# Nanobody variants against an Lrp/AsnC family regulator

The target is an Lrp/AsnC family transcriptional regulator from a Candidatus Bathyarchaeota archaeon.

Target sequence: MFFCCCLWWVLLVFRLDDKDRRILNLLQENSRTSYTHIANELGISEATVRYRVKNLIDNGIINKFTVLLNPKKIGYSTTGILMVKIAPDHFEKTSEQISDLTEAYHVFQNTGEYNIVAVVHAHDLEHLSDLRKRVEMMPGVREVSLSAATRLIKIKTSFDL

Starting nanobody: QVQLVESGGALVQPGGSLRLSCAASGFIVGNYRSRWYRQAPGKEREWVAGMYPFSDSTSYEDSVKGRFTISRDDARNTVYLQMNSLKPEDTAVYYCNVRRYNSYWGQGTQVTVSS

Folding the sequences together gives this model.
């Protein structure tokens, strides 16, 4: 989601107009906003809002309606940055194993010294330490760097349109 | 409702070719990581191939690289696995998997490579 290529692919195939952008901005702010409220804000009919939202879903612009959770309040009190250097001949299989870790929330192939970077959430530092050990034991792992975030300064899950 | 339906499994001779299909409904398949797994009798399910979200980029397990090709038809919302130069060790039940927030699995399709 953070490194979402969908806007690039969508701009090549499907174009958002001004009303679509305004609908998406309102839904990103509060997805429980009623279509009646959206219709009033945009000066269009509720039927038109429903039609546009359906098209946005059908074209894959809206992936899912869901909720964002506070990790600390559901028992994931520790966020970390996992950085892994994987030998080239093990990269694809081991990166798949890392992507399947329940603790891994965002996993990127990276151009830097570490070719896998992930955002992880763990219950505590002991859990984070156990995660590090599990990753170290994976095939072809040459180095693991795992650091805990001390403060979450900004988290933004929306796109300005 | 999210659904994945595999098809195309068959009995083929060594060196033969086969194309598996995974039809997706309830979501846009190209927005997510699509994968093929396989499970041979008595073995654990293993990852075979994948497509990265929002792109045509692909990845393969070493033993199938160069012989198998994963692809996607966005108009049909379907993922394919083209399997060439099949070997007896490719015999397995092949599963389609899509990672959204949860993993979704198909029921599997049997591929048997035997003379």
């Amino acid at each position: 989601m953070f490194f979402c290529c969908c806007l690039w692919w969508v701009l090549l195939v499907f174009r958002l107009d001004d009303k679509d952008r305004r609908i998406l901005n309102l839904l990103q702010e509060n997805s429980r906003t009623s279509y009646t409220h959206i219709a009033n804000e945009l000066g269009i009919s509720e039927a038109t809002v429903r039609y546009r939202v359906k098209n946005l879903i059908d074209n894959g612009i809206i992936n899912k309606f869901t909720v964002l959770l506070n990790p600390k309040k559901i028992g994931y009190s520790t966020t970390g940055i996992l950085m892994v250097k994987i030998a080239p001949d093990h990269f694809e299989k081991t990166s798949e194993q890392i992507s399947d870790l329940t603790e891994a929330y965002h996993v990127f192939q990276n151009t830097g010294e570490y070719n896998i970077v992930a955002v992880v959430h763990a219950h505590d530092l002991e859990h984070l330490s156990d995660l590090r050990k599990r990753v170290e034991m994976m095939p072809g792992v040459r180095e693991v760097s795992l650091s805990a975030a001390t403060r979450l300064i900004k988290i933004k899950t929306s796109f300005d349109l | 409702q999210v659904q994945l339906v595999e098809s195309g499994g068959a009995l083929v001779q060594p060196g033969g070719s086969l194309r598996l299909s995974c039809a997706a409904s309830g979501f846009i398949v190209g927005n997510y990581r699509s994968r093929w797994y396989r499970q041979a009798p008595g073995k654990e399910r293993e990852w075979v191939a994948g497509m990265y979200p929002f792109s045509d980029s692909t990845s393969y397990e070493d033993s199938v690289k160069g012989r198998f090709t994963i692809s996607r038809d966005d108009a049909r919302n379907t993922v394919y696995l083209q399997m060439n130069s099949l070997k007896p060790e490719d015999t397995a039940v092949y599963y389609c998997n899509v990672r959204r927030y949860n993993s979704y699995w198909g029921q599997g399709t049997q591929v048997t490579v035997s003379s």

All structures and changes in binding described here are computational predictions, untested by experiment.

## 1. S59R/Y101W

In the starting binder, S59 in CDR2 rests against target E92, and Y101 in CDR3 against target K64 and T66. The variant ranks worse than the start. It has no reliable bound structure, so crowding by either larger side chain is only a possible explanation.

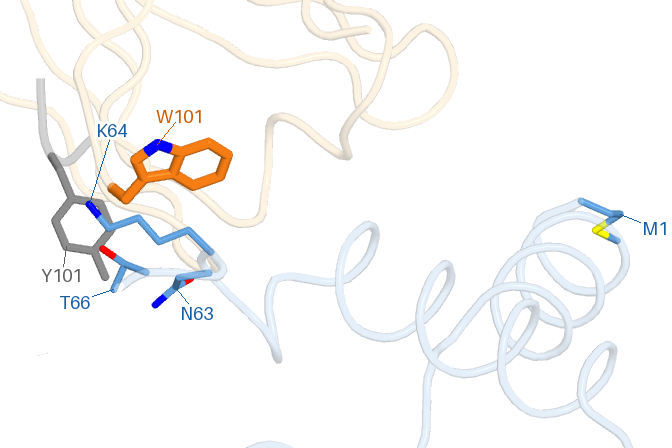
Y101W near target N63, K64 and T66, with the old side chain gray, the new one orange and target residues blue. In every panel, a dashed line is a polar contact in that particular model; the discussion ignores those that don't recur across predictions.

## 2. N31Y/F54W

Binder N31 in CDR1 hydrogen-bonds to target N63 and the G60 backbone, while F54 in CDR2 makes no steady contact. This variant is predicted to bind more weakly than the start. Its placement is uncertain; tyrosine may be too long to reproduce asparagine's bonds, though the tryptophan could also contribute.

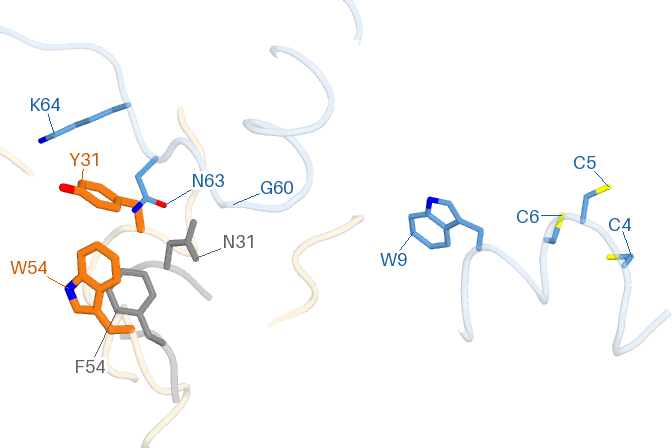
N31Y and F54W, with target residues including W9, G60 and N63.

## 3. R33S/R100K

Binder R33 in CDR1 forms a salt bridge with target E96, and R100 in CDR3 grazes target N63 and K64. The pair underperforms the start in silico. No clear binding mode emerges, but since lysine conserves the charge at 100, the lost bridge is the likelier cause.

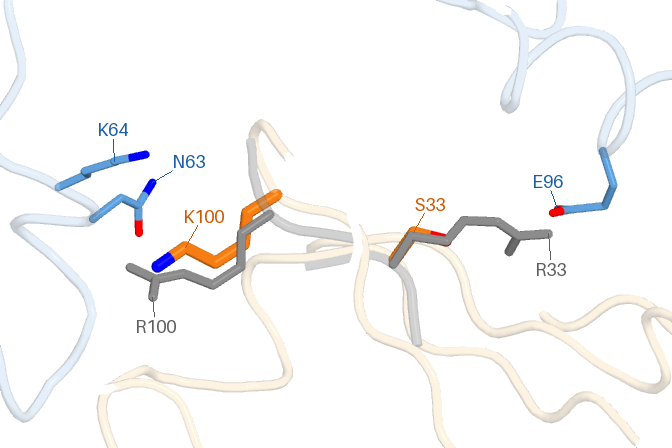
R33S and R100K with target N63, K64 and E96.

## 4. F54N/N102D

Neither binder F54 nor N102 in CDR3 touches the target consistently. The modelled interaction gets stronger, and the variant becomes the current lead.

Binder D102 now lies against target K64 and forms a salt bridge with it, while N54 stays free. Elsewhere, binder E61, R99 and Y101 gain contacts with target K93, S99 and N63, respectively, and binder N31 and Y32 lose their original hydrogen bonds. The new charge pair at 102 plausibly helps, although neither replacement is tested alone.

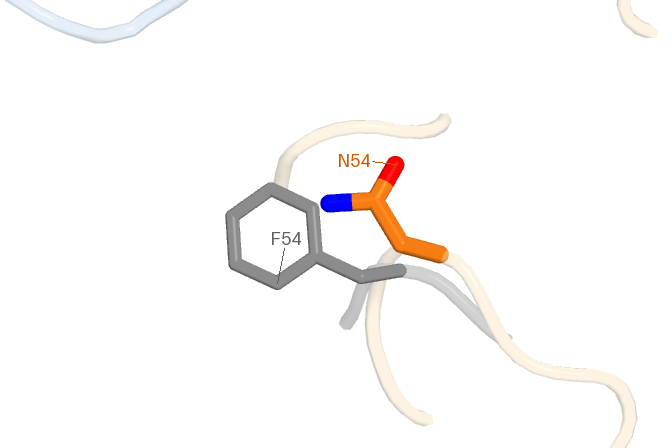
F54N, with the old binder laid onto the new pose and no target residue close enough to draw.

## 5. N31T/S59H/D102Y

In the current lead, N31 hydrogen-bonds to the backbone of target N59, binder S59 meets target E92, and D102 pairs with target K64. By the model, the variant is less likely to bind. Its contacts cannot be assigned. Tyrosine cannot keep the salt bridge, which may matter, but the other replacements confound that reading.

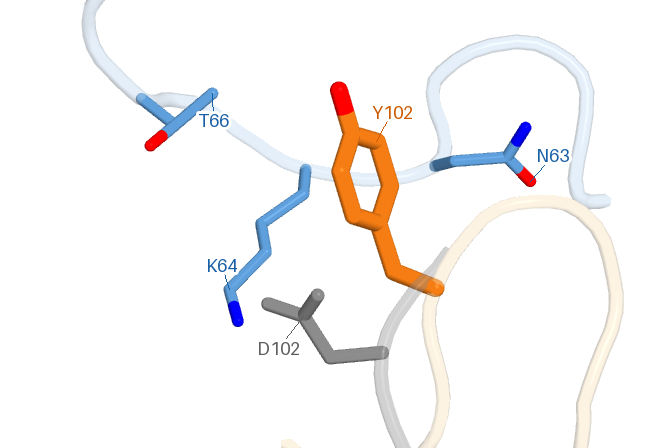
D102Y beside target N63, K64 and T66.

## 6. Y32L/R99K

Binder Y32 in CDR1 lies against target G60 and bonds to its backbone. Binder R99 in CDR3 hydrogen-bonds to target S99 and forms a salt bridge with target D100. The variant ranks far worse than the current lead and yields no dependable structure. Leucine lacks tyrosine's hydroxyl, and lysine lacks arginine's spread of hydrogen-bond donors, so either could be responsible.

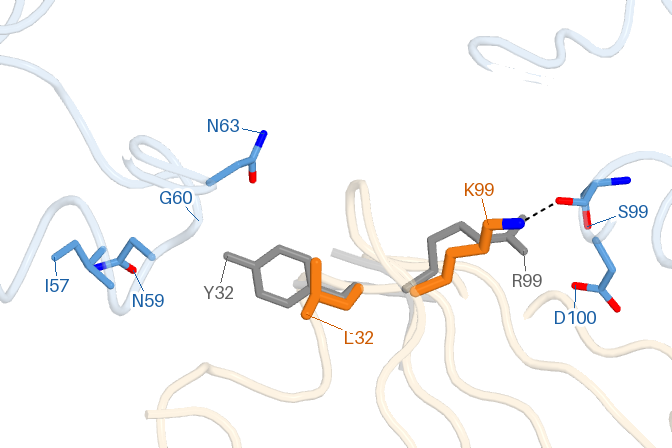
Y32L and R99K, with target residues including G60, S99 and D100.

## 7. R33N

Binder R33, the partner of target E96, is replaced alone. Predicted binding weakens relative to the current lead. The new geometry is unresolved, but a short, neutral amide cannot form a salt bridge, suggesting that arginine's charge and reach matter here.

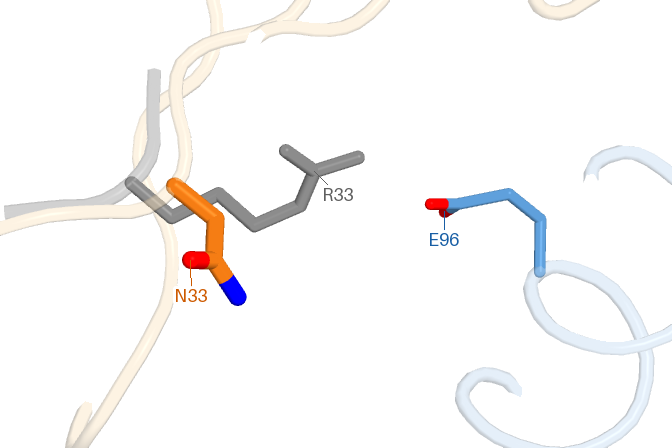
R33N beside target E96.

## 8. R100A

Binder R100 hydrogen-bonds to the backbone of target N63. The variant ranks about level with the current lead and is not carried forward. A100 has no persistent target contact, so the lost bond appears to contribute little overall.

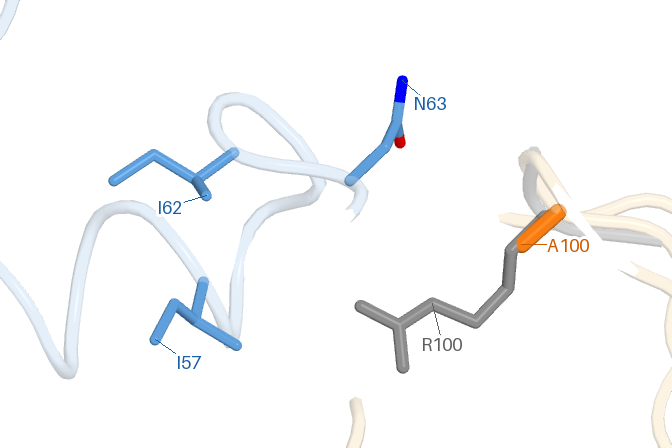
R100A near target I57, I62 and N63.

## 9. G26K/R35I

In CDR1, binder G26 brushes target D58, and R35 forms salt bridges with target E96 and D100. The modelled interaction gets much weaker than the current lead's. Without a trustworthy complex the cause is uncertain, but isoleucine would deprive two carboxylates, one helical turn apart, of a shared positive partner.

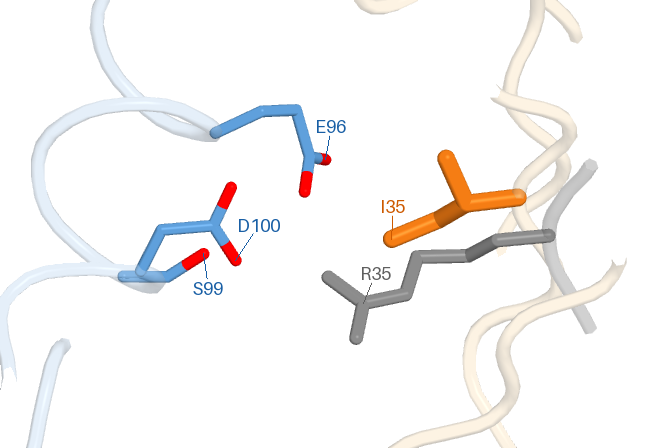
R35I with target E96, S99 and D100.

## 10. I28V/S59I

Binder I28 in CDR1 sits against target D58 and N59, with a backbone-to-backbone hydrogen bond to D58. Binder S59 touches target E92. This variant greatly underperforms the current lead in silico and cannot be placed reliably. Valine may lose packing, or a branched hydrocarbon at 59 may suit the neighboring glutamate poorly.

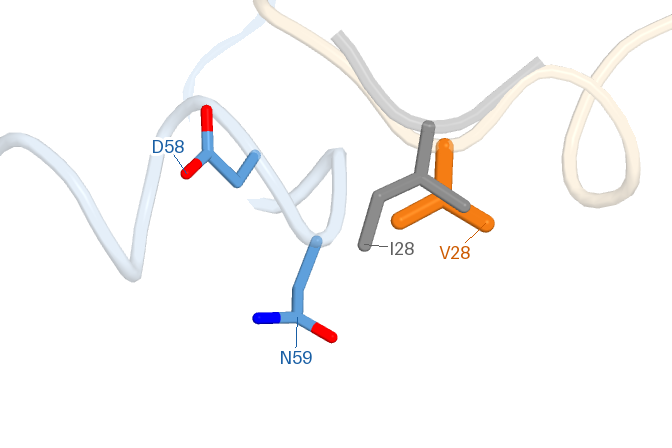
I28V beside target D58 and N59.

## 11. R35I/Y101H/D102P

Binder R35 bridges target E96 and D100, Y101 rests on target N63 and K64, and D102 pairs with that same lysine. The variant is predicted to bind far more weakly than the current lead. Its interface is undefined. Removing salt bridges at two separate patches is a likely cause, and proline may also distort CDR3.

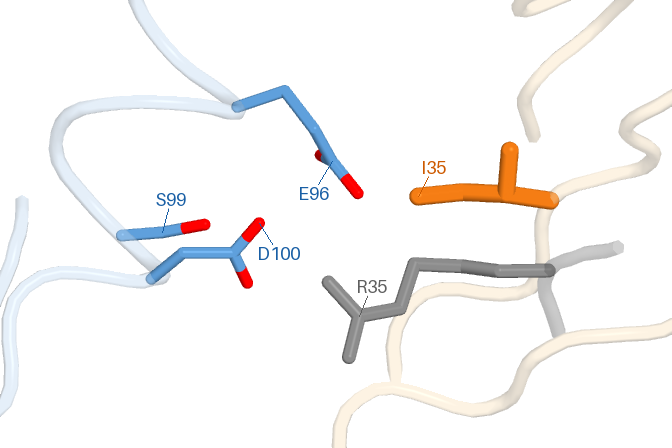
R35I near target E96, S99 and D100.

## 12. Y32R

Binder Y32 contacts target G60 through packing and a hydrogen bond to its backbone. The variant ranks better and becomes the current lead. R32 only skims target N63, so direct contacts do not explain the gain.

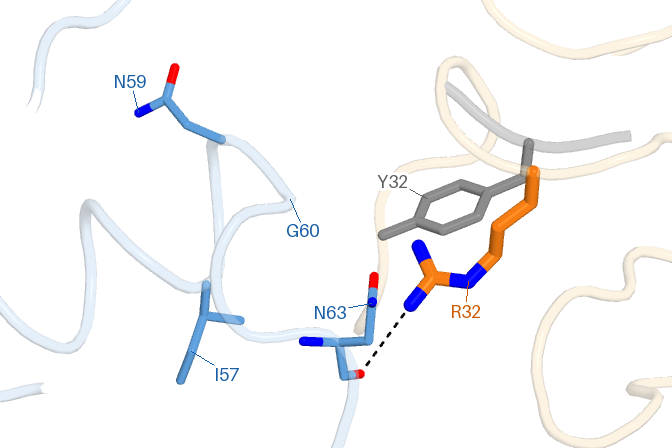
Y32R with target I57, N59, G60 and N63.

## 13. R99S

Binder R99 bonds to the side chain and backbone of target S99 and pairs with target D100. By the model, the variant is far less likely to bind than the current lead. No convincing pose is found. Serine is short and uncharged, and in this sequence nothing appears to compensate for the lost bonds.

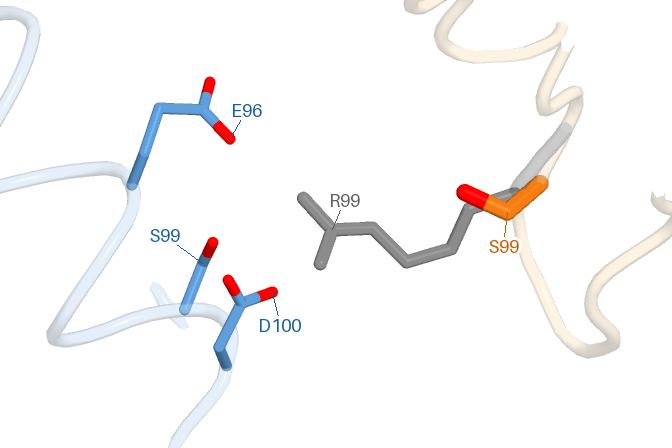
Binder R99S with target E96, S99 and D100.

## 14. S59H/R99S/R100T

Binder S59 lies against target E92, R99 holds target S99 and D100, and R100 lightly touches target N63. The combination outperforms the current lead in silico and takes its place.

The binder shifts. Its H59 packs against target E92 and E96 and hydrogen-bonds to E96, while its S99 and T100 make no steady contact. Binder R33 gains a hydrogen bond to target S99, binder N31 regains one to target N63, and framework W47 leaves target E92. This rearrangement may offset the loss of R99, which is costly alone. Since S59H also occurs in the weaker-ranking variant 5, the benefit seems to depend on context.

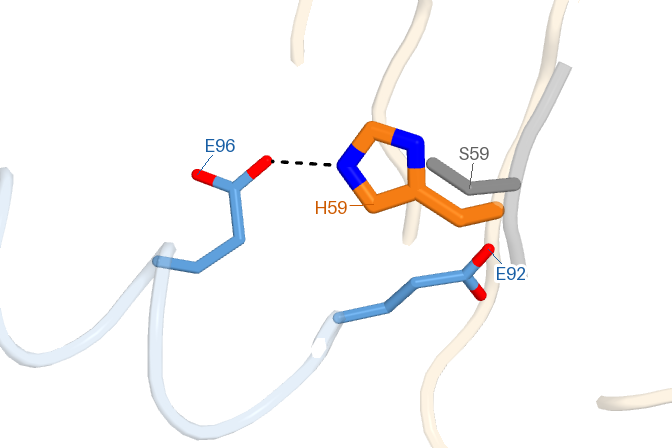
S59H beside target E92 and E96.

## 15. I28T/G30R/S103N

Binder I28 rests on target D58, whereas G30 in CDR1 and S103 in CDR3 have no stable contacts. The variant is predicted to bind more tightly and becomes the current lead.

T28 hydrogen-bonds to the backbone of target I57, while R30 and N103 remain unengaged. Binder W47 and K65 regain contact with target E92, and the Y101 backbone bonds to target K64. Threonine keeps isoleucine's branching and adds a hydroxyl, which may explain the gain, though its effect is not isolated.

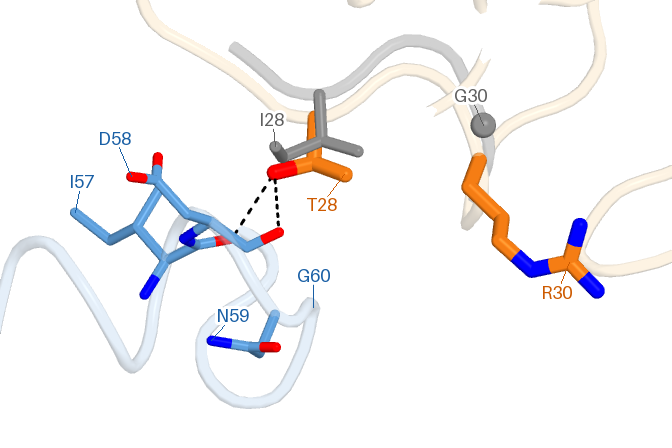
I28T and G30R with target I57, D58, N59 and G60.

## 16. R33S/H59N

Binder R33 pairs with target E96 and bonds to target S99, while H59 touches target E92 and bonds to E96. The modelled interaction gets much weaker than the current lead's. The new contacts are uncertain, but both replacements alter partners of target E96, probably leaving it poorly matched.

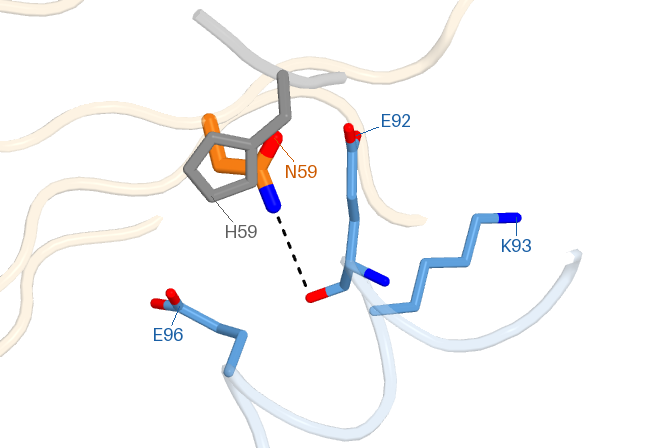
Binder H59N near target E92, K93 and E96.

## What the target wants from a binder

Variant 15 is the best overall and ranks far better than the start. It carries I28T/G30R/Y32R/F54N/S59H/R99S/R100T/N102D/S103N, and its interface is predicted with confidence.

Final nanobody: QVQLVESGGALVQPGGSLRLSCAASGFTVRNRRSRWYRQAPGKEREWVAGMYPNSDSTHYEDSVKGRFTISRDDARNTVYLQMNSLKPEDTAVYYCNVSTYDNYWGQGTQVTVSS

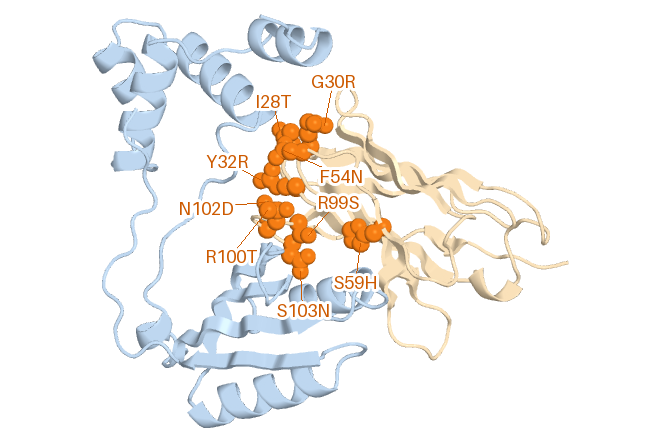
The final complex, with the target pale blue, the binder pale orange and side chains that differ from the start as orange spheres.

The predictions favor long, positive side chains facing the target helix that bears E92, E96 and D100. Binder R33 and R35 supply salt bridges and hydrogen bonds there, although only R33 is tested alone. The unchanged framework also takes part: Y37 bonds to target D100, W47 lies along the helix, and E61 and K65 pair with target K93 and E92. Histidine suits binder position 59 alongside R99S/R100T, whereas arginine, isoleucine and asparagine there appear only in combinations that rank worse.

Along target I57 to K64, the model favors hydrogen-bonding groups, provided by binder T28, N31, R32 and Y101. Arginine outranks tyrosine at 32 on its own. Aspartate at binder 102 also appears useful, though its salt bridge is absent from the final interface.

The predictions argue against neutral replacements at binder 33 and 35, and against removing binder R99 without compensating changes nearby.